A proline at the start of a helix marks this site on a bacterial thioredoxin-dependent peroxiredoxin, where it lies among threonines and near several basic side chains. The binder is a nanobody, numbered sequentially along its chain rather than by an antibody scheme. All structures and outcomes here are computed, not measured.

Target sequence: MPSESSPHPSQGDTAPDFTLPRDGGAQVNLSDYAGRSVVLYFYPRDDTPGCTTEALDFTAAAGDFAAAGAVVLGVSKDPVAKHDKFVAKRELGIALLSDEHGDVCERYGVWAEKQMYGKTYFGIQRTTFLIGPGGKIAQVWHKVKVPGHVDAVLAAAVAL

Starting nanobody: QVQLQESGGGLVQPGGSLRLSCAASGFSISSYIMSWVRQAPGEGREWVSDIDIKYGLTFYADSVKGRFTIARDNVKNTLYLLMDSLKSDDTAVYYCARAEDADEIDEGSPDTHWGQGTQVTVSS

The two are predicted to dock like this:
């Protein structure tokens, strides 16, 4: 029985490369962002209250991230079609990547056993990686609580 | 310290209405997602509604959609649940909550702040 997430990549590690489709269907390679910072955040699923607040917080800060030389990418196991609906419904200004058919959540160590109202299931543990322009992880936030989180990530991105 | 105090419960006939209140202290409700969760006799807790005050978004369980309205008064730092068209299935203790992750509220989670609850009884 699977019981624990894989170890996370940690500060100083080269961020595991990947190719995933985004909202709209285009393919995104992490390596396409060489020379820029990447905020790679993993969230449980589209259009829940917490995930909506997080995406809106990142959207509100998207200009500030861009000014710091950073791009924001969100990842979940939702299909591209759900990302399309979520982006349109909430007018999101960030790219959402679909790991529906991939293993990126697993390789980043964020696929974990979770509990809700006494039931257990596997899902994404809310986690954010700040990846520097050289492709190395500068900082990781584990088991993220959404209030104040985007401000903390932005401050870290600016400080790079 | 974070405190939540529910009030406004009581006995009501089917088809009736109630307004629940949740007075918050120690934090501003406008910075968080606030929740109503209920627990019927002999059951686990059931999520009812969330409000994201920052973005003005509301979320409802299918079982209450169209009958319940979540609202707030930021000046009084108070959350409300306006319940209309009440049914016997709505009988429960109603709790307001602030979870650090609103998507993962659990009764046993140390990160969730709960009120003491207010009893709603729907009986003819």
């Amino acid at each position: 029985m699977p019981s624990e997430s894989s170890p996370h990549p940690s500060q100083g590690d080269t961020a595991p490369d990947f190719t995933l489709p985004r909202d709209g269907g285009a393919q995104v390679n992490l390596s396409d962002y060489a020379g820029r910072s990447v905020v790679l955040y993993f969230y449980p699923r589209d259009d829940t209250p917490g995930c909506t607040t997080e995406a809106l917080d990142f959207t509100a800060a998207a200009g500030d991230f861009a000014a710091a030389g950073a791009v924001v990418l969100g990842v979940s196991k939702d299909p591209v079609a759900k990302h399309d609906k979520f982006v349109a419904k909430r007018e999101l200004g960030i790219a959402l990547l679909s790991d529906e058919h991939g293993d990126v959540c697993e390789r980043y160590g964020v696929w974990a056993e979770k509990q809700m109202y006494g039931k257990t299931y596997f899902g994404i543990q809310r986690t954010t990686f700040l990846i520097g322009p050289g492709g190395k992880i500068a900082q990781v936030w584990h088991k993220v609580k959404v209030p104040g989180h985007v401000d903390a990530v932005l401050a870290a991105a600016v400080a790079l | 310290q974070v405190q939540l105090q529910e009030s406004g419960g009581g006995l009501v006939q089917p088809g009736g209405s109630l307004r629940l209140s949740c007075a918050a202290s120690g934090f501003s409700i406008s910075s968080y997602i606030m929740s109503w969760v209920r627990q019927a006799p002999g059951e686990g807790r059931e999520w009812v509604s969330d409000i994201d005050i920052k973005y003005g978004l509301t979320f409802y369980a299918d079982s209450v959609k169209g009958r319940f309205t979540i609202a707030r008064d930021n000046v009084k730092n108070t959350l409300y649940l306006l319940m209309d068209s009440l049914k016997s299935d709505d009988t429960a203790v109603y709790y307001c909550a602030r979870a650090e992750d609103a998507d993962e509220i659990d009764e046993g989670s140390p990160d969730t702040h709960w009120g003491q609850g207010t009893q709603v009884t729907v009986s003819s």

In the starting model, the first baseline, the binder's Ile33, Asp50 and Phe59 surround that proline, target Pro49. CDR2 lies along the helix, while acidic CDR3 residues pair with target Lys114, Arg126 and Lys145.

## Variant 1: Leu57

Glutamate in place of Leu57, in CDR2, is predicted to be severely damaging. The leucine rests against target Arg90, and although glutamate could in principle pair with arginine, the variant has no reliable binding pose. A nonpolar contact may suit this spot better.

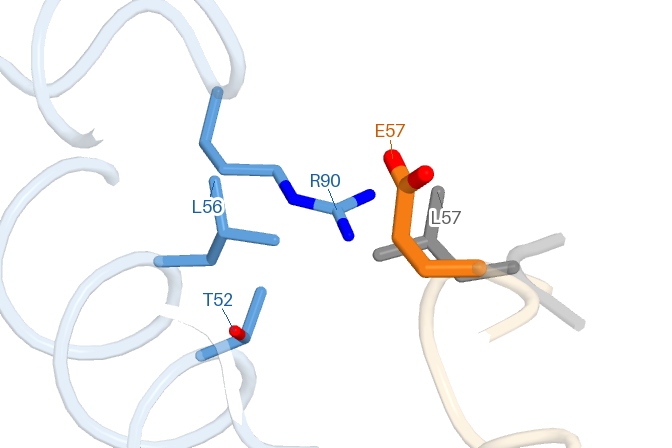
Glutamate (orange) in place of Leu57 (gray), with target Thr52, Leu56 and Arg90 in blue. Here and below, any dashes link polar atoms that lie close in one sampled model; the text follows the consensus of the predictions, so the two can differ.

## Variant 2: Leu57

Tyrosine in place of Leu57 underperforms the baseline in silico. The ring keeps the contact with target Arg90 and also reaches Leu56, so lost packing does not explain the result.

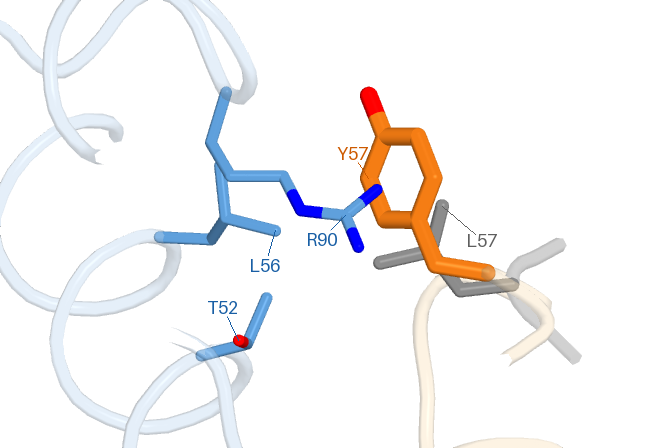
Tyrosine in place of Leu57, near target Leu56 and Arg90.

## Variant 3: Asp103

Isoleucine in place of Asp103, in CDR3, is predicted to be damaging. The aspartate forms a salt bridge with target Arg126 and hydrogen bonds to Thr48 and the backbone of Gly50 and Cys51. Isoleucine only grazes target Pro49, though the binder's Glu104 gains contact with target Pro44. This polar pocket probably needs the carboxylate.

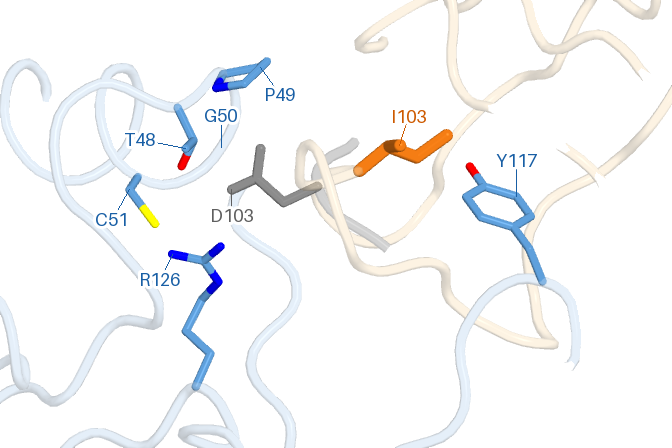
Isoleucine in place of Asp103, with target Thr48, Gly50, Cys51 and Arg126.

## Variant 4: Tyr55 and Asp106

Phenylalanine in place of Tyr55 (CDR2), with glutamate in place of Asp106 (CDR3), outperforms the baseline in silico. The ring still lies against target Thr53, Leu56 and Asp57 but gives up its hydrogen bonds, while position 106 stays at the margin, near target Met116 and Tyr117.

Elsewhere, the binder's Trp47 meets target Pro49, Phe59 meets target Thr48, and Asp101 bonds to the backbone of target Val146, while the binder's Tyr32, Ile33 and Asp52 lose contacts. Neither edit can be credited alone, and both enter the baseline.

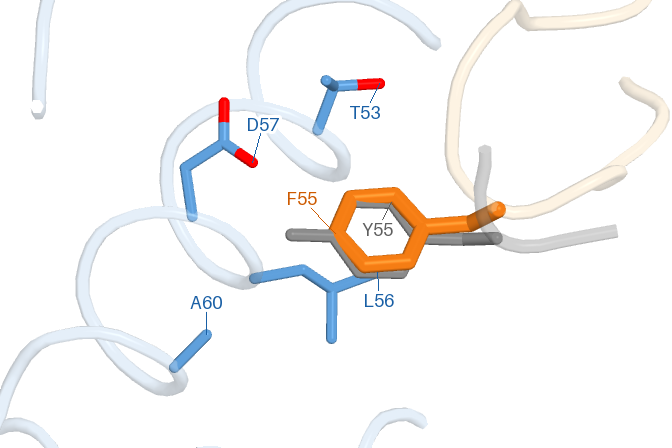
Phenylalanine in place of Tyr55, beside target Thr53, Leu56 and Asp57.

## Variant 5: Glu104

Serine in place of Glu104, in CDR3, underperforms by a wide margin in silico. In this baseline the glutamate pairs with target Lys145, rather than Lys114 as at the start. Serine is short and neutral, and losing the salt bridge may be why the model finds no dependable pose.

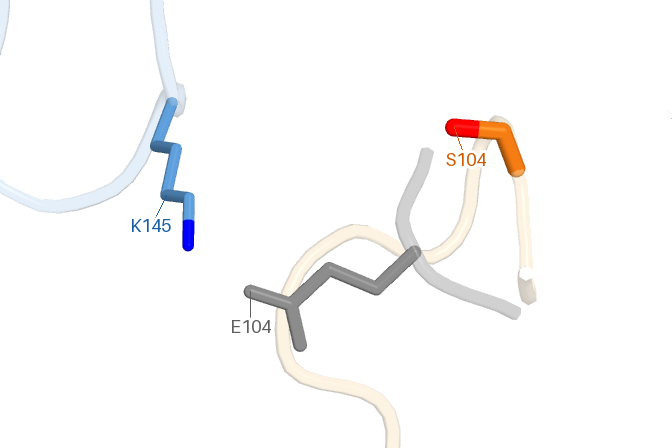
Serine in place of Glu104, overlaid on the baseline pose near target Lys145.

## Variant 6: Phe55 and Ile105

Tyrosine in place of both Phe55 and Ile105 is predicted to be highly damaging. Tyr55 regains its hydrogen bonds to target Leu56 and Asp57, but position 105, in CDR3, loses its backbone hydrogen bond to target Tyr117, and the new ring only brushes that residue and Met116.

The nanobody shifts, restoring the contacts of its Tyr32, Ile33 and Asp52 while losing some at Trp47 and Phe59. Disruption of CDR3 is a plausible cause, though the edits are not separated.

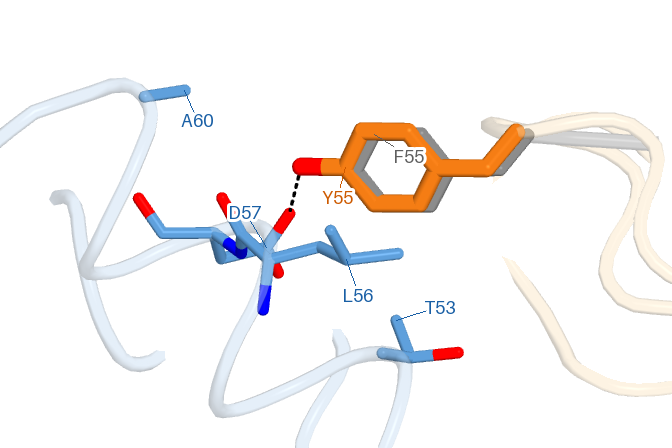
Tyrosine in place of Phe55, with target Thr53, Leu56 and Asp57.

## Variant 7: Leu57

Tyrosine in place of Leu57 underperforms the current baseline in silico too. Leucine now only skims target Thr52, Leu56 and Arg90, whereas tyrosine packs against all three. More contact again brings no benefit, for reasons the contacts do not reveal.

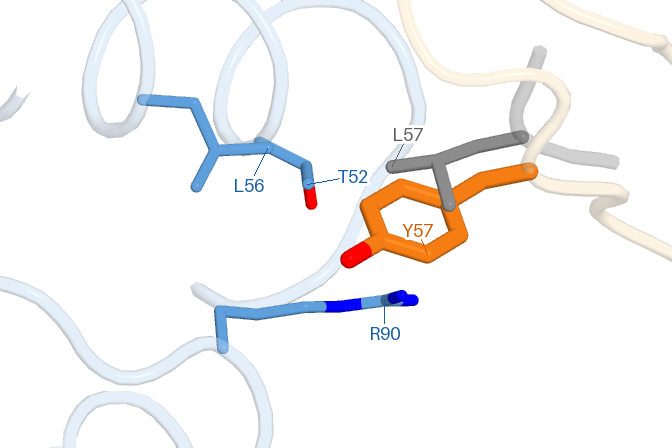
Tyrosine in place of Leu57, among target Thr52, Leu56 and Arg90.

## Variant 8: Ile33

Tryptophan in place of Ile33, in CDR1, is predicted to be advantageous. The isoleucine has no consistent contact in this baseline, but the larger indole reaches target Pro49. Aromatic faces pack well against proline rings, which probably explains the gain. The binder's Ile53 also meets target Pro147, while the contacts gained in variant 4 with target Thr48 and Val146 lapse. Trp33 joins the baseline.

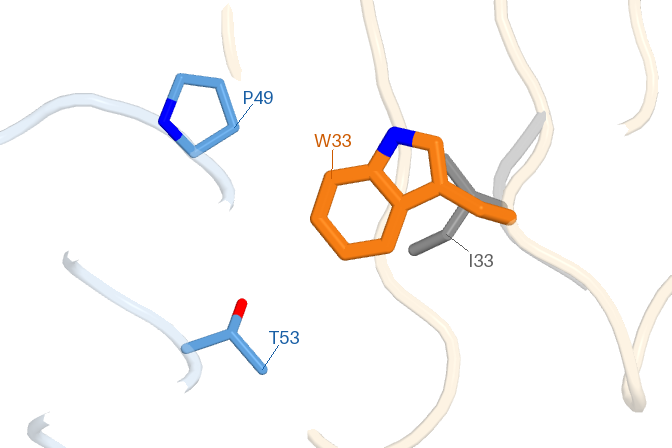
Tryptophan in place of Ile33, with target Pro49 and Thr53.

## Variant 9: Asp101 and Glu104

Tyrosine in place of Asp101, with aspartate in place of Glu104, greatly underperforms in silico. In the baseline, Asp101 lies against target Lys145 and Pro147, and Glu104 pairs with the same lysine. The variant cannot be placed with confidence, perhaps because one acid near that lysine is removed and the other shortened.

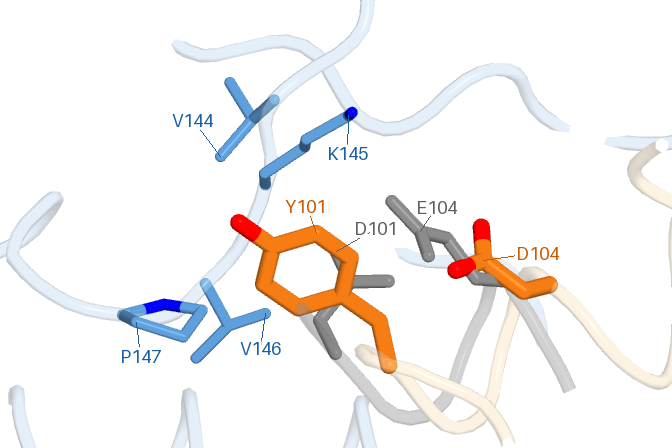
Tyrosine in place of Asp101 and aspartate in place of Glu104, near target Lys145 and Pro147.

## Variant 10: Asp103 and Glu106

Tyrosine in place of Asp103, with methionine in place of Glu106, is predicted to be severely damaging. No reliable pose emerges. Asp103 pairs with target Arg126, whereas Glu106 hardly touches the target, so the lost salt bridge is the likelier cause, in line with variant 3.

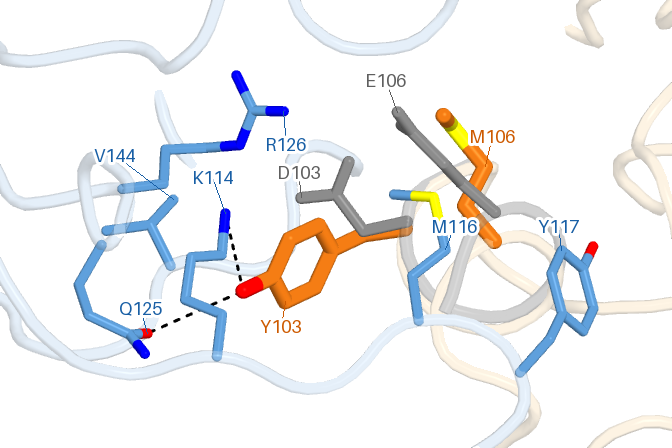
Tyrosine in place of Asp103 and methionine in place of Glu106, with target Met116, Tyr117 and Arg126.

## Variant 11: Asp101 and Glu106

With tyrosine in place of Asp101 and phenylalanine in place of Glu106, the design underperforms heavily in silico. Tyr101 keeps the contacts with target Lys145 and Pro147, and Phe106 settles against target Met116, while the binder's Ile53 loses Pro147. These modest changes hardly explain so large a drop; removing two negative charges beside a basic surface may contribute.

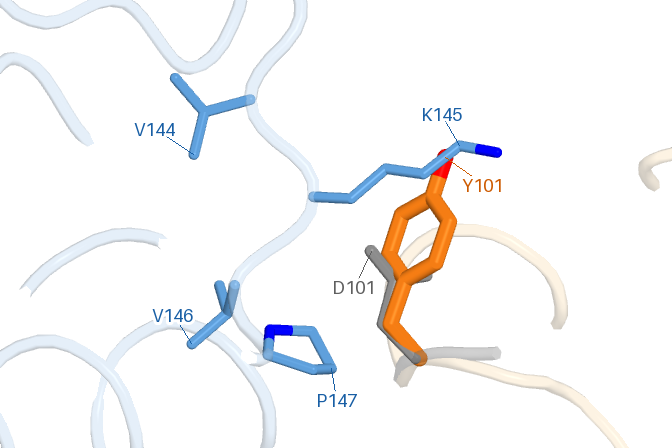
Tyrosine in place of Asp101, beside target Lys145 and Pro147.

## Variant 12: Phe55

Tyrosine in place of Phe55, this time alone, outperforms the baseline in silico and is carried forward. The ring stays against target Leu56 and Asp57, and the tyrosine adds hydrogen bonds to the side chain and backbone of Asp57, a likely source of the gain. It leaves target Thr53, which the binder's Trp33 and Asp52 now cover.

This points to Tyr105 as the liability in variant 6, although that design also lacks Trp33.

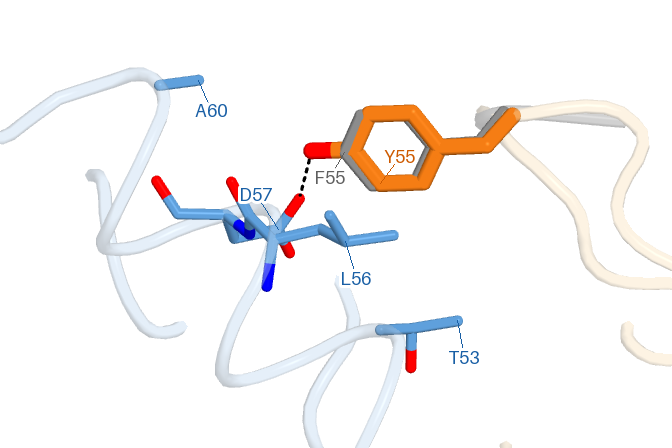
Tyrosine in place of Phe55, alongside target Thr53, Leu56 and Asp57.

## Variant 13: Phe59 and Glu107

Leucine in place of Phe59 (CDR2), with arginine in place of Glu107 (CDR3), is predicted to be highly damaging. Phe59 covers target Pro49 and Thr52, while Glu107 forms a salt bridge with target Lys114 and a backbone-to-backbone hydrogen bond with Tyr117. The variant has no dependable pose, which could reflect the lost ring, the reversed charge or both.

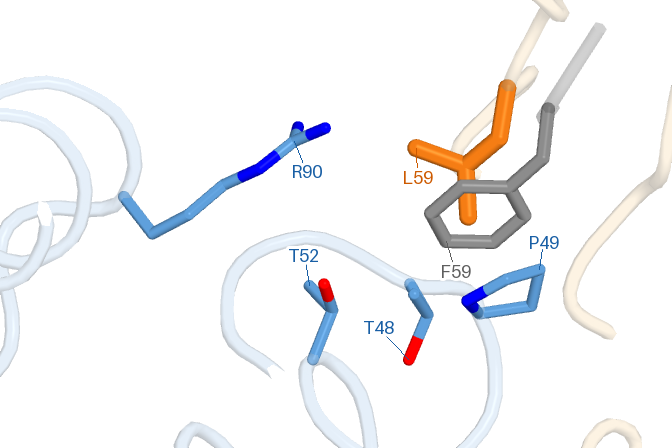
Leucine in place of Phe59, with target Pro49 and Thr52.

## Variant 14: Asp52 and Asp101

Glutamate in place of Asp52 (CDR2), with glycine in place of Asp101, underperforms in silico. Position 52 loosens its contact with target Thr53, and glycine leaves target Lys145 and scarcely reaches Pro147. The binder's Glu107 also loses its salt bridge to target Lys114. Either edit could be responsible.

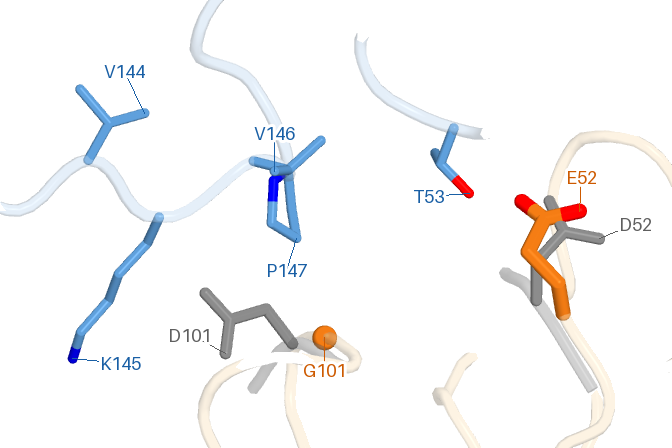
Glutamate in place of Asp52 and glycine in place of Asp101, with target Thr53, Lys145 and Pro147.

## Variant 15: Glu106

Arginine in place of Glu106 is predicted to be damaging. Both side chains only graze target Met116 and Tyr117, and a faint contact moves from target Arg45 to Pro49. With so little direct contact, the cost may come from bringing positive charge toward a basic surface.

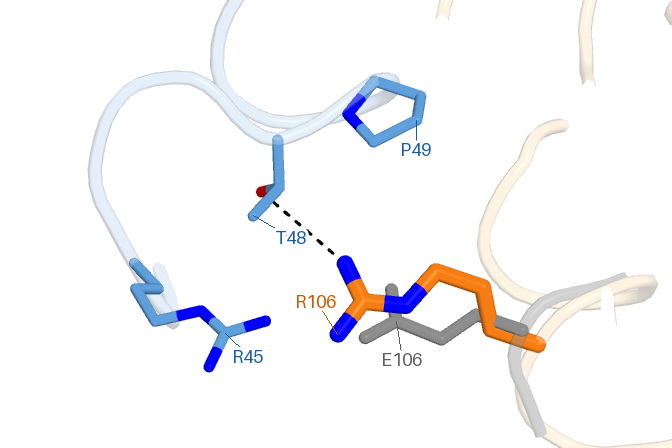
Arginine in place of Glu106, near target Arg45, Thr48 and Pro49.

## Final design

Variant 12 is the best overall and far outperforms the starting nanobody in silico. It carries tryptophan in place of Ile33 and glutamate in place of Asp106, with position 55 back at its original tyrosine.

Final sequence: QVQLQESGGGLVQPGGSLRLSCAASGFSISSYWMSWVRQAPGEGREWVSDIDIKYGLTFYADSVKGRFTIARDNVKNTLYLLMDSLKSDDTAVYYCARAEDADEIEEGSPDTHWGQGTQVTVSS

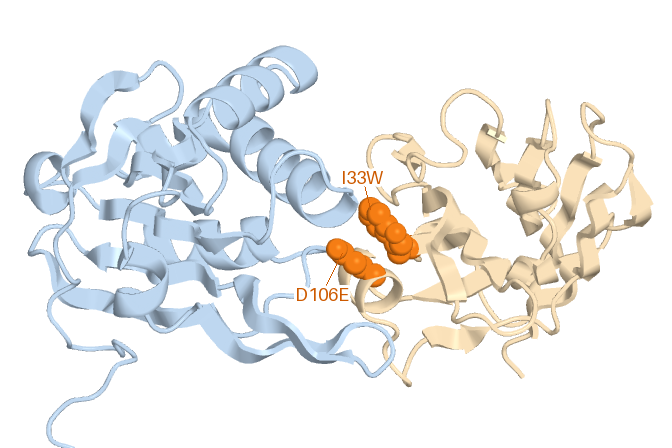
The final complex, with the target in pale blue, the binder in pale orange and side chains that differ from the start as orange spheres.

## What the target wants

Along the target helix, the predictions favor aromatic side chains. The binder's Trp33, Phe59 and framework Trp47 enclose target Pro49, though only Trp33 is tested alone. With Trp33 present, tyrosine is preferred to phenylalanine at position 55, where it joins Lys54 in engaging target Asp57. Position 57 of the binder does better with leucine than with glutamate or tyrosine.

Across the basic surface, the predictions favor an acidic CDR3: Asp103 against target Arg126, Glu104 against target Lys145, and glutamate over arginine at position 106. Paired edits suggest, less directly, keeping Asp101 as well as Ile105 and Glu107, the two whose backbones bond to target Tyr117. The changes to avoid are those that remove or reverse CDR3's negative charges, or that put bulky rings into that loop.